# A nanobody against an activator of HSP90 ATPase

The target is a Chryseobacterium protein annotated as an activator of HSP90 ATPase, possibly just one domain of it.

Target sequence: MEPITIKITILEPLQKVWDYFYHPKHIMKWNFATPNWHCPKASIDFRVGGHFNYRMECRDKSYGYDFAGTIEEIREKEYVRTKLTDGRTVEVFFNELDPEMTEIVQIFEPEHKYSREMQRMAWYAILDRFHKHVENAK

The binder is a nanobody (VHH) of 118 residues, with this starting sequence: QVQLVQSGGGLVQAGGSLRLSCAASVRISSFFAIGWYRQAPGKQRELVADIFYDGSTNYADSGKGRFTISRDNAKNTVYLQMNRLKPEDTAVYYCHAFLAGFGSKDAWGQGTQVTVSS

The predicted pose of the binder on its target:
Amino acid sequence: MEPITIKITILEPLQKVWDYFYHPKHIMKWNFATPNWHCPKASIDFRVGGHFNYRMECRDKSYGYDFAGTIEEIREKEYVRTKLTDGRTVEVFFNELDPEMTEIVQIFEPEHKYSREMQRMAWYAILDRFHKHVENAK
Amino acid sequence: QVQLVQSGGGLVQAGGSLRLSCAASVRISSFFAIGWYRQAPGKQRELVADIFYDGSTNYADSGKGRFTISRDNAKNTVYLQMNRLKPEDTAVYYCHAFLAGFGSKDAWGQGTQVTVSS
Repeated sequence: MEPITIKITILEPLQKVWDYFYHPKHIMKWNFATPNWHCPKASIDFRVGGHFNYRMECRDKSYGYDFAGTIEEIREKEYVRTKLTDGRTVEVFFNELDPEMTEIVQIFEPEHKYSREMQRMAWYAILDRFHKHVENAK
Repeated sequence: QVQLVQSGGGLVQAGGSLRLSCAASVRISSFFAIGWYRQAPGKQRELVADIFYDGSTNYADSGKGRFTISRDNAKNTVYLQMNRLKPEDTAVYYCHAFLAGFGSKDAWGQGTQVTVSS
């Protein structure tokens, strides 16, 4: 299906943004859309052909699922492409706007059965949580 | 195993009002969004209204100013109040919940017929 693009600007250096986006201990702190969800476990074999699995759960444990896939391409501090277990492609671009400012552009294939606008909003909410996480960490 | 059980609906004269209800099997505060879609015969399913986890709302133009979405967290229930109904509002109305981000999951209610007669 036609992919969806979201983007965000982060007032942090590219190296920090890159490291925090792909490190499991950070992923567990930002990889959820709303306060009633969390990511209690994250694993990623960060190499071409590596697998990742992020466990997503409601905090009351009433429901959960795995967000998982395989890394298809890495260009160090520039670009990562992944294939989700359902075959959808996700691309993430990292653009250095200046030494203290990084833009992330995320392009993902939406699930066919669900509202495109809802998916854009939910994926953006997660990306914005990442933004706040990386800017507040020391 | 999220379940959405709908109630309300039925036949009403133009200008009348109906309230649709949707009860969830989990806390509705766990949804990213929950709301209502509708599908008229021969048409595609379209958004009517959503309420988001933070309480903000979104309305399609077709019902803006006439329809109100609200929630009761204690009853795990979302409501669509539909006023000044028109024959064009005749459709099957579906409750829909969108649960989470990257690996999105959703749930659909069984559907409720709303028929507006002139």

Numbering runs sequentially along each chain, with no antibody scheme. The site on the target comprises a helix from M118 to I126, strand residues including Y65 and F67, and loops around N31 to W37, Y63 and Y114. Structures and binding changes alike come from a computational model, and none is measured.

## CDR1, CDR3 and the target helix

The first trial combines A to V at position 33 in CDR1 with D to Y at position 106 in CDR3, and presumably makes a binder inferior to the running best, here the starting design. Originally these positions rest against target M118 and Y114, respectively. The edited binder cannot be placed reliably, so crowding by either larger side chain is only a guess.

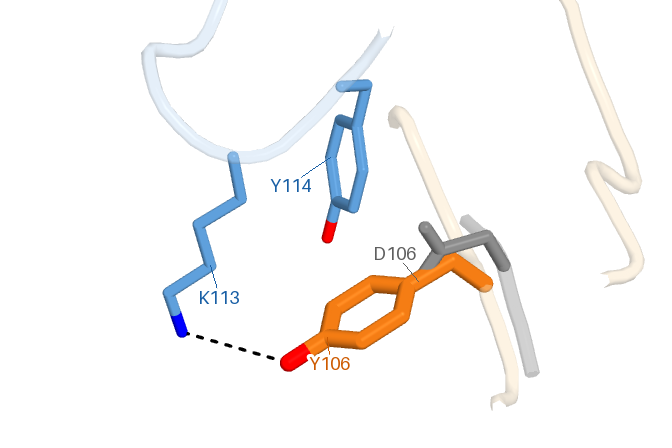
D to Y at position 106 beside target K113 and Y114, with the old side chain gray, the new one orange and target residues blue. Each close-up shows one of several predicted models, with close polar atoms joined by dashes; the text follows the consensus of the predictions, so the two can differ.

Binding is next evaluated for F to L at position 102 in CDR3, which is predicted neither to help nor to hurt. Leucine keeps the ring's contacts with target F67, W123 and I126, suggesting that this hydrophobic pocket also accepts an aliphatic side chain. The edit is not kept.

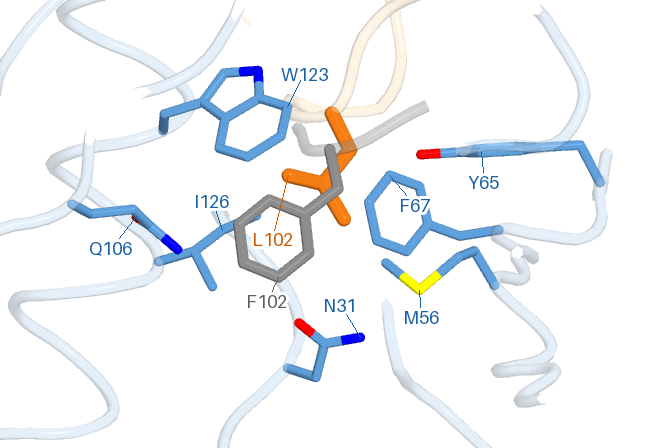
F to L at position 102, with target F67, W123 and I126.

In this model, F to W at position 102 leaves the binder no better or worse. The indole keeps the pocket contacts, reaches target N31 and Q106, and gains a hydrogen bond to N31 and a backbone one with Y65. These additions bring no clear benefit, and phenylalanine stays.

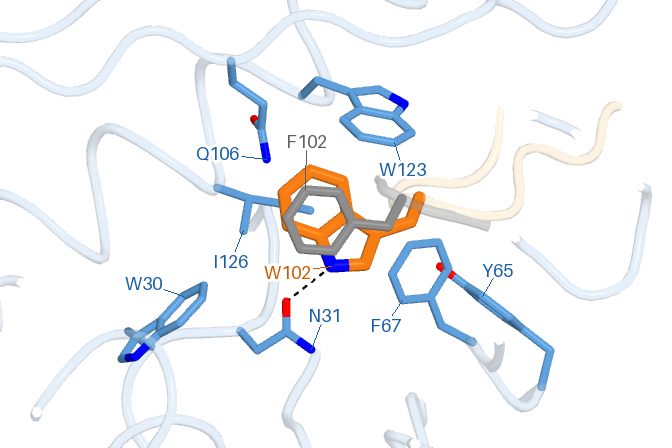
F to W at position 102, with target N31, Y65, F67, Q106, W123 and I126.

## Across the binding loops

Y to F at position 53 in CDR2, with S to T at position 104 in CDR3, is expected to bind less well than the running best. The ring at 53 still lies against target T34 and P35. Threonine loses serine's backbone hydrogen bond with target E111 and only grazes Y65 and R88. That loss may outweigh a new salt bridge from binder D106 to target K113, though neither edit is tested alone.

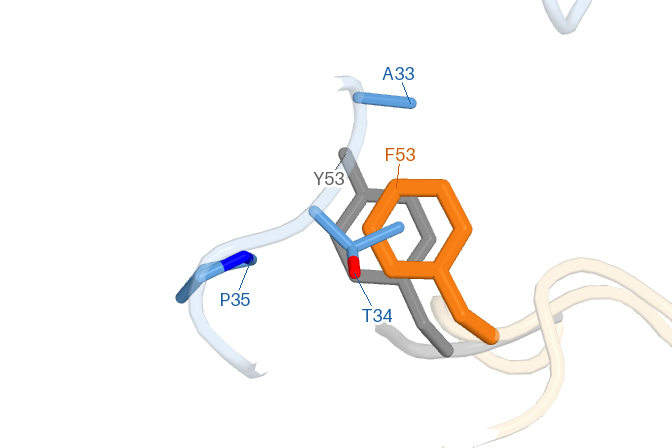
Y to F at position 53, with target A33, T34 and P35.

F to L at position 32 in CDR1, with S to G at position 104, hurts predicted binding badly. Binder F32 had spanned target A33, T34, M118, M121, A122 and A125, while binder S104 bonded with target E111. No trustworthy arrangement emerges; shrinking a central ring while loosening CDR3 could be responsible.

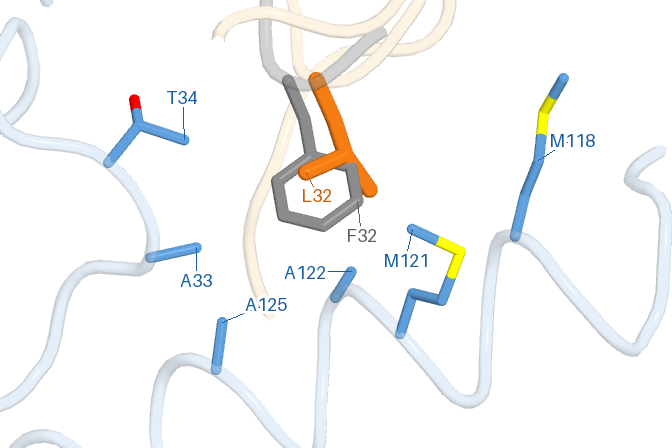
F to L at position 32, with target A33, T34, M118, M121, A122 and A125.

F to A at position 52 in CDR2, with K to R at position 105 in CDR3, appears to leave the modelled binder worse. Alanine has no lasting contact where the ring covered target M118 and M121. Arginine reaches target Y65, whereas lysine only brushed Y63, and binder A100 leaves target W37. Uncovering the greasy methionines is a plausible cost.

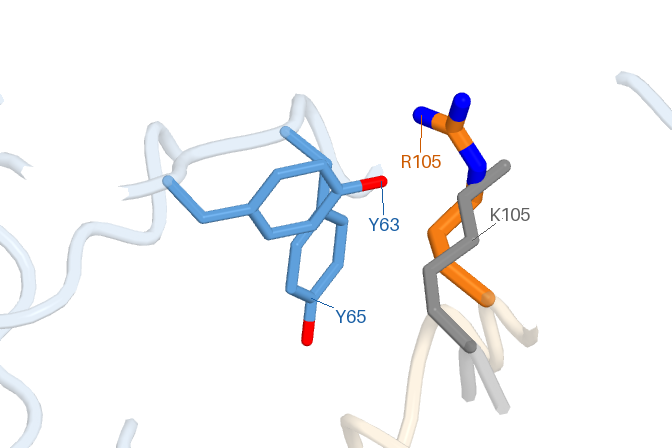
K to R at position 105, with target Y63 and Y65.

F to L at position 32, now with D to E at position 50 in CDR2, gives a predicted binder inferior to the running best. Leucine retains only target A33 and loses the helix. Glutamate hydrogen-bonds to target S115, where aspartate merely skimmed M118. Neighbouring contacts rearrange, and binder S104 loses its bond with target E111. The new polar contact seemingly cannot replace the lost packing.

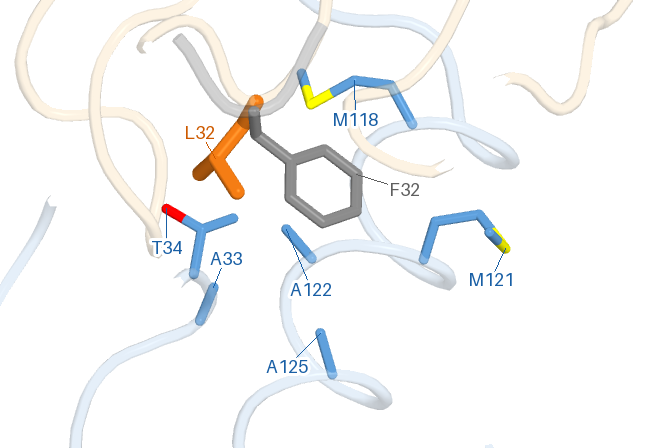
F to L at position 32, with target A33, T34, M118, M121, A122 and A125.

S to D at position 29 and A to D at position 33, both in CDR1, hurt computed binding severely. Serine had a backbone hydrogen bond with target N36, and alanine touched target M118. The model finds no dependable placement, so it is only an inference that a carboxylate beside methionine is costly. The starting design remains the running best.

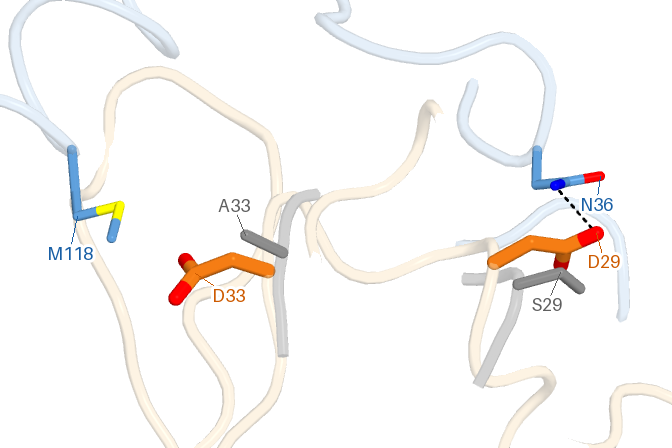
S to D at position 29 and A to D at position 33, with target N36 and M118.

## CDR3 and the target strands

In this model, F to Y at position 102 leaves the binder better at binding the target. Tyrosine retains target F67, W123 and I126, adds contact with N31 and M56, hydrogen-bonds to N31 and forms a backbone bond with Y65. Tryptophan made similar bonds without benefit, so hydrogen bonding alone is not the explanation. Tyrosine's shape and reach to M56 may suit the pocket better. The edit is carried forward.

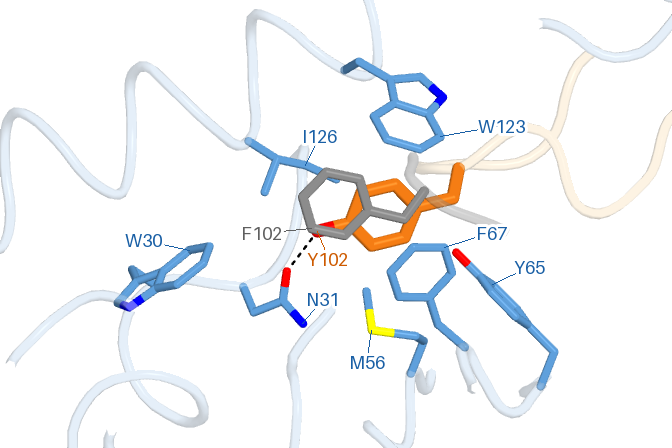
F to Y at position 102, with target N31, M56, Y65, F67, W123 and I126.

G to V at position 103 and K to H at position 105, both in CDR3, presumably make the binder superior to the running best. Valine settles against target Y65, where glycine had only glancing contacts elsewhere, and histidine keeps lysine's contact with target Y63. Binder Y102 and S104 gain hydrogen bonds with target R88 and E111, respectively, while binder L99 replaces A100 against target W37. The loop may be better seated, though the credit cannot be divided. Both edits are kept.

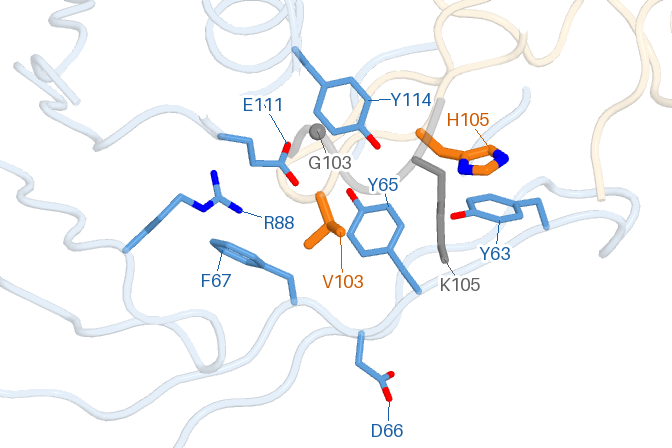
G to V at position 103 and K to H at position 105, with target Y63, Y65, R88 and E111.

A to G at position 100 in CDR3, with V to Y at position 103, helps predicted binding. Position 100 hardly meets the target before or after. Tyrosine extends valine's contact with target Y65 to F67, D86 and R88, and hydrogen-bonds to T85. A ring with a polar tip plausibly suits this mixed surface, although glycine's flexibility may also contribute. The pair joins the running best.

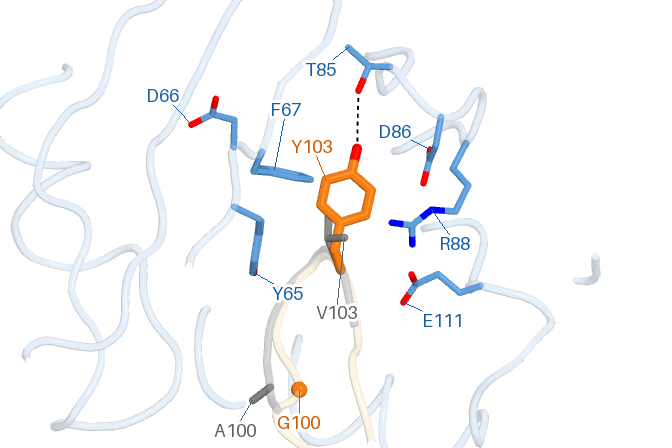
V to Y at position 103 and A to G at position 100, with target Y65, F67, T85, D86 and R88.

## The aromatic contacts of CDR1 and CDR3

F to K at position 32, with Y to D at position 102, leaves the modelled binder far worse. The binder shifts on the target. Lysine meets target T34 instead of M121 and A122, and aspartate abandons the pocket for target W37 and Y65. Binder A33 and F52 both lose target M118. Charges probably suit these hydrophobic sites poorly.

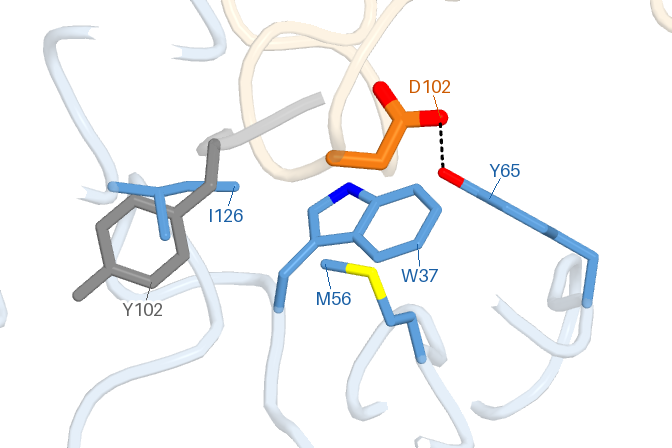
Y to D at position 102, with the old binder laid onto the new pose and target W37, M56, Y65 and I126 drawn.

F to H at position 32 alone is predicted to make the binder inferior to the running best. Histidine touches target M121 and A122 just as phenylalanine does, so the contacts do not explain the drop. The more polar ring may be costlier to bury.

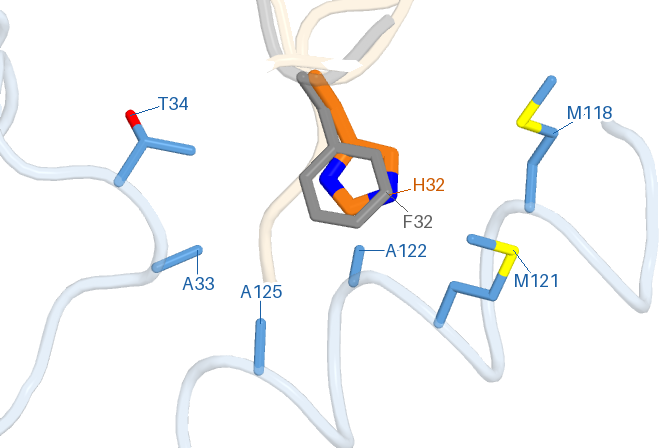
F to H at position 32, with target M118, M121, A122 and A125.

F to V at position 98 in CDR3, with Y to L at position 102, hurts computed binding greatly. Valine keeps target M118 but loses Y114. Leucine holds target F67, W123 and I126 but gives up N31, M56 and R88. Binder Y103 and S104 also lose hydrogen bonds with target T85 and E111, respectively. Leucine earlier matched phenylalanine, so the damage may combine the loss of tyrosine's advantage with the loss of the ring at 98.

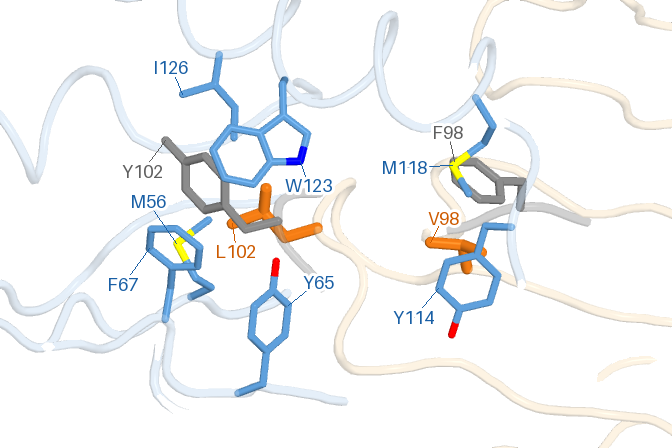
Y to L at position 102 and F to V at position 98, with target M56, F67, Y114, M118, W123 and I126.

## The flanks of CDR3, and CDR2

In this model, S to M at position 104 leaves binding about where it was. Methionine keeps the backbone bonds with target E111 and Y114, trading serine's side-chain bond to E111 for contact with M118 and Q119. Binder Y103 loses its bond to target T85. Gains and losses seem to cancel, and serine stays.

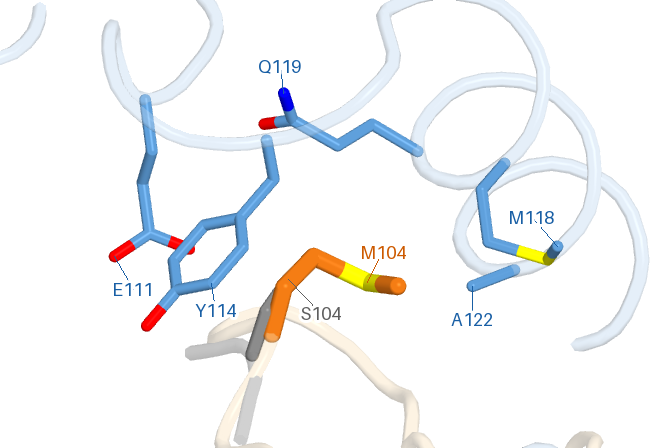
S to M at position 104, with target E111, Y114, M118 and Q119.

G to H at position 101 in CDR3, with Y to I at position 103, presumably puts the binder on par with the running best. Where glycine made little contact, histidine meets target A33, W37 and I126 and forms a backbone bond with W123. Isoleucine keeps only target Y65. One edit may offset the other, and neither is kept.

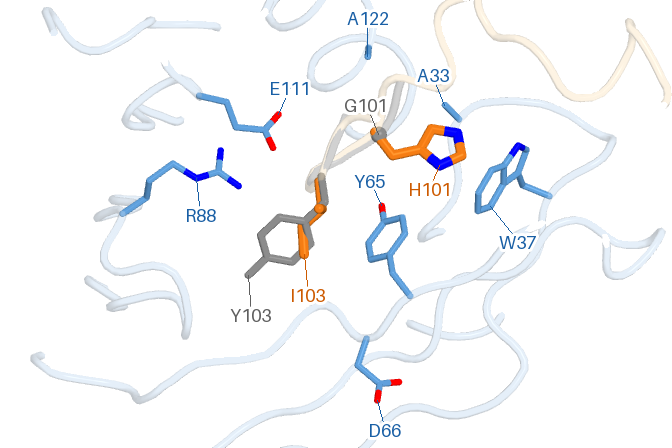
Y to I at position 103 and G to H at position 101, with target A33, W37, Y65 and R88.

D to K at position 106 hurts predicted binding. Both residues touch target Y114, but binder F98 now loses Y114, and binder Y103 loses its bond to target T85. Repulsion from nearby target K113, which pairs with the aspartate in some variants, may unsettle the loop.

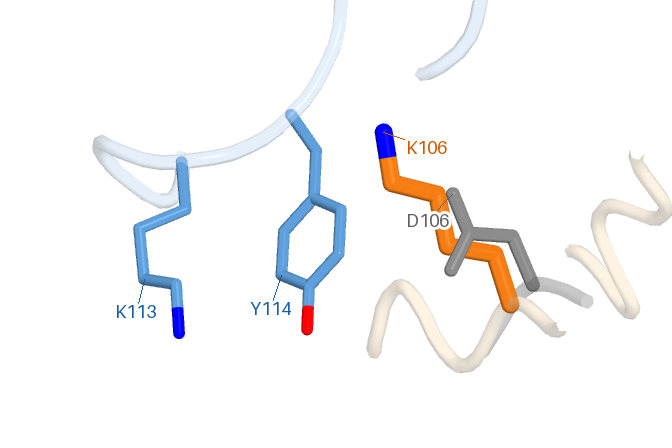
D to K at position 106, with target K113 and Y114.

F to E at position 52 appears to leave the modelled binder worse. The ring covered target M118 and M121, whereas glutamate only brushes M121. Binder F32 gains target M118 as binder A33 loses it. As with alanine here, the methionines seem to miss their hydrophobic cover.

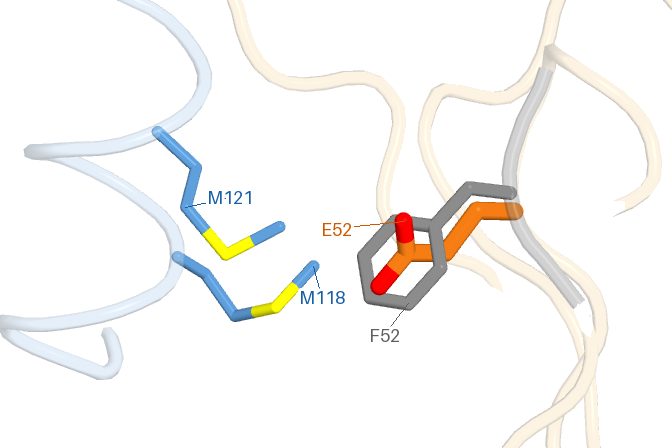
F to E at position 52, with target M118 and M121.

## What the target wants

The best design overall carries A to G at position 100, F to Y at position 102, G to Y at position 103 and K to H at position 105. It is predicted to bind far better than the start, with a confidently modelled interface.

Final sequence: QVQLVQSGGGLVQAGGSLRLSCAASVRISSFFAIGWYRQAPGKQRELVADIFYDGSTNYADSGKGRFTISRDNAKNTVYLQMNRLKPEDTAVYYCHAFLGGYYSHDAWGQGTQVTVSS

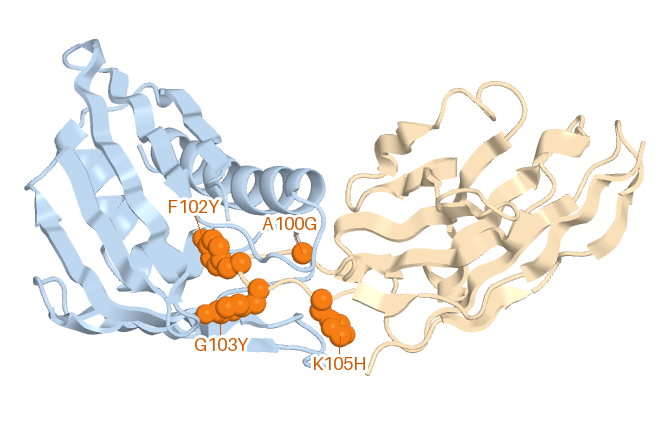
The final complex, with the target pale blue, the binder pale orange and side chains that differ from the start as orange spheres.

The predictions favor hydrophobic rings against the target helix: phenylalanine at binder positions 32 and 52 and, on less direct evidence, 98. At binder position 102 they favor tyrosine, which fills the target's F67, W123 and I126 pocket while reaching N31 and M56. Binder position 103 seems to want a side chain against target Y65, with tyrosine reaching furthest, and the best design pairs it with glycine at 100 and histidine at 105. Serine and methionine both serve at binder position 104, where each keeps the backbone bonds with target E111 and Y114.

The predictions argue against small or polar replacements at binder positions 32 and 52, and against lysine in place of aspartate at 106. Combined edits also suggest avoiding charge at 102 and anything bulkier or charged in place of alanine at 33.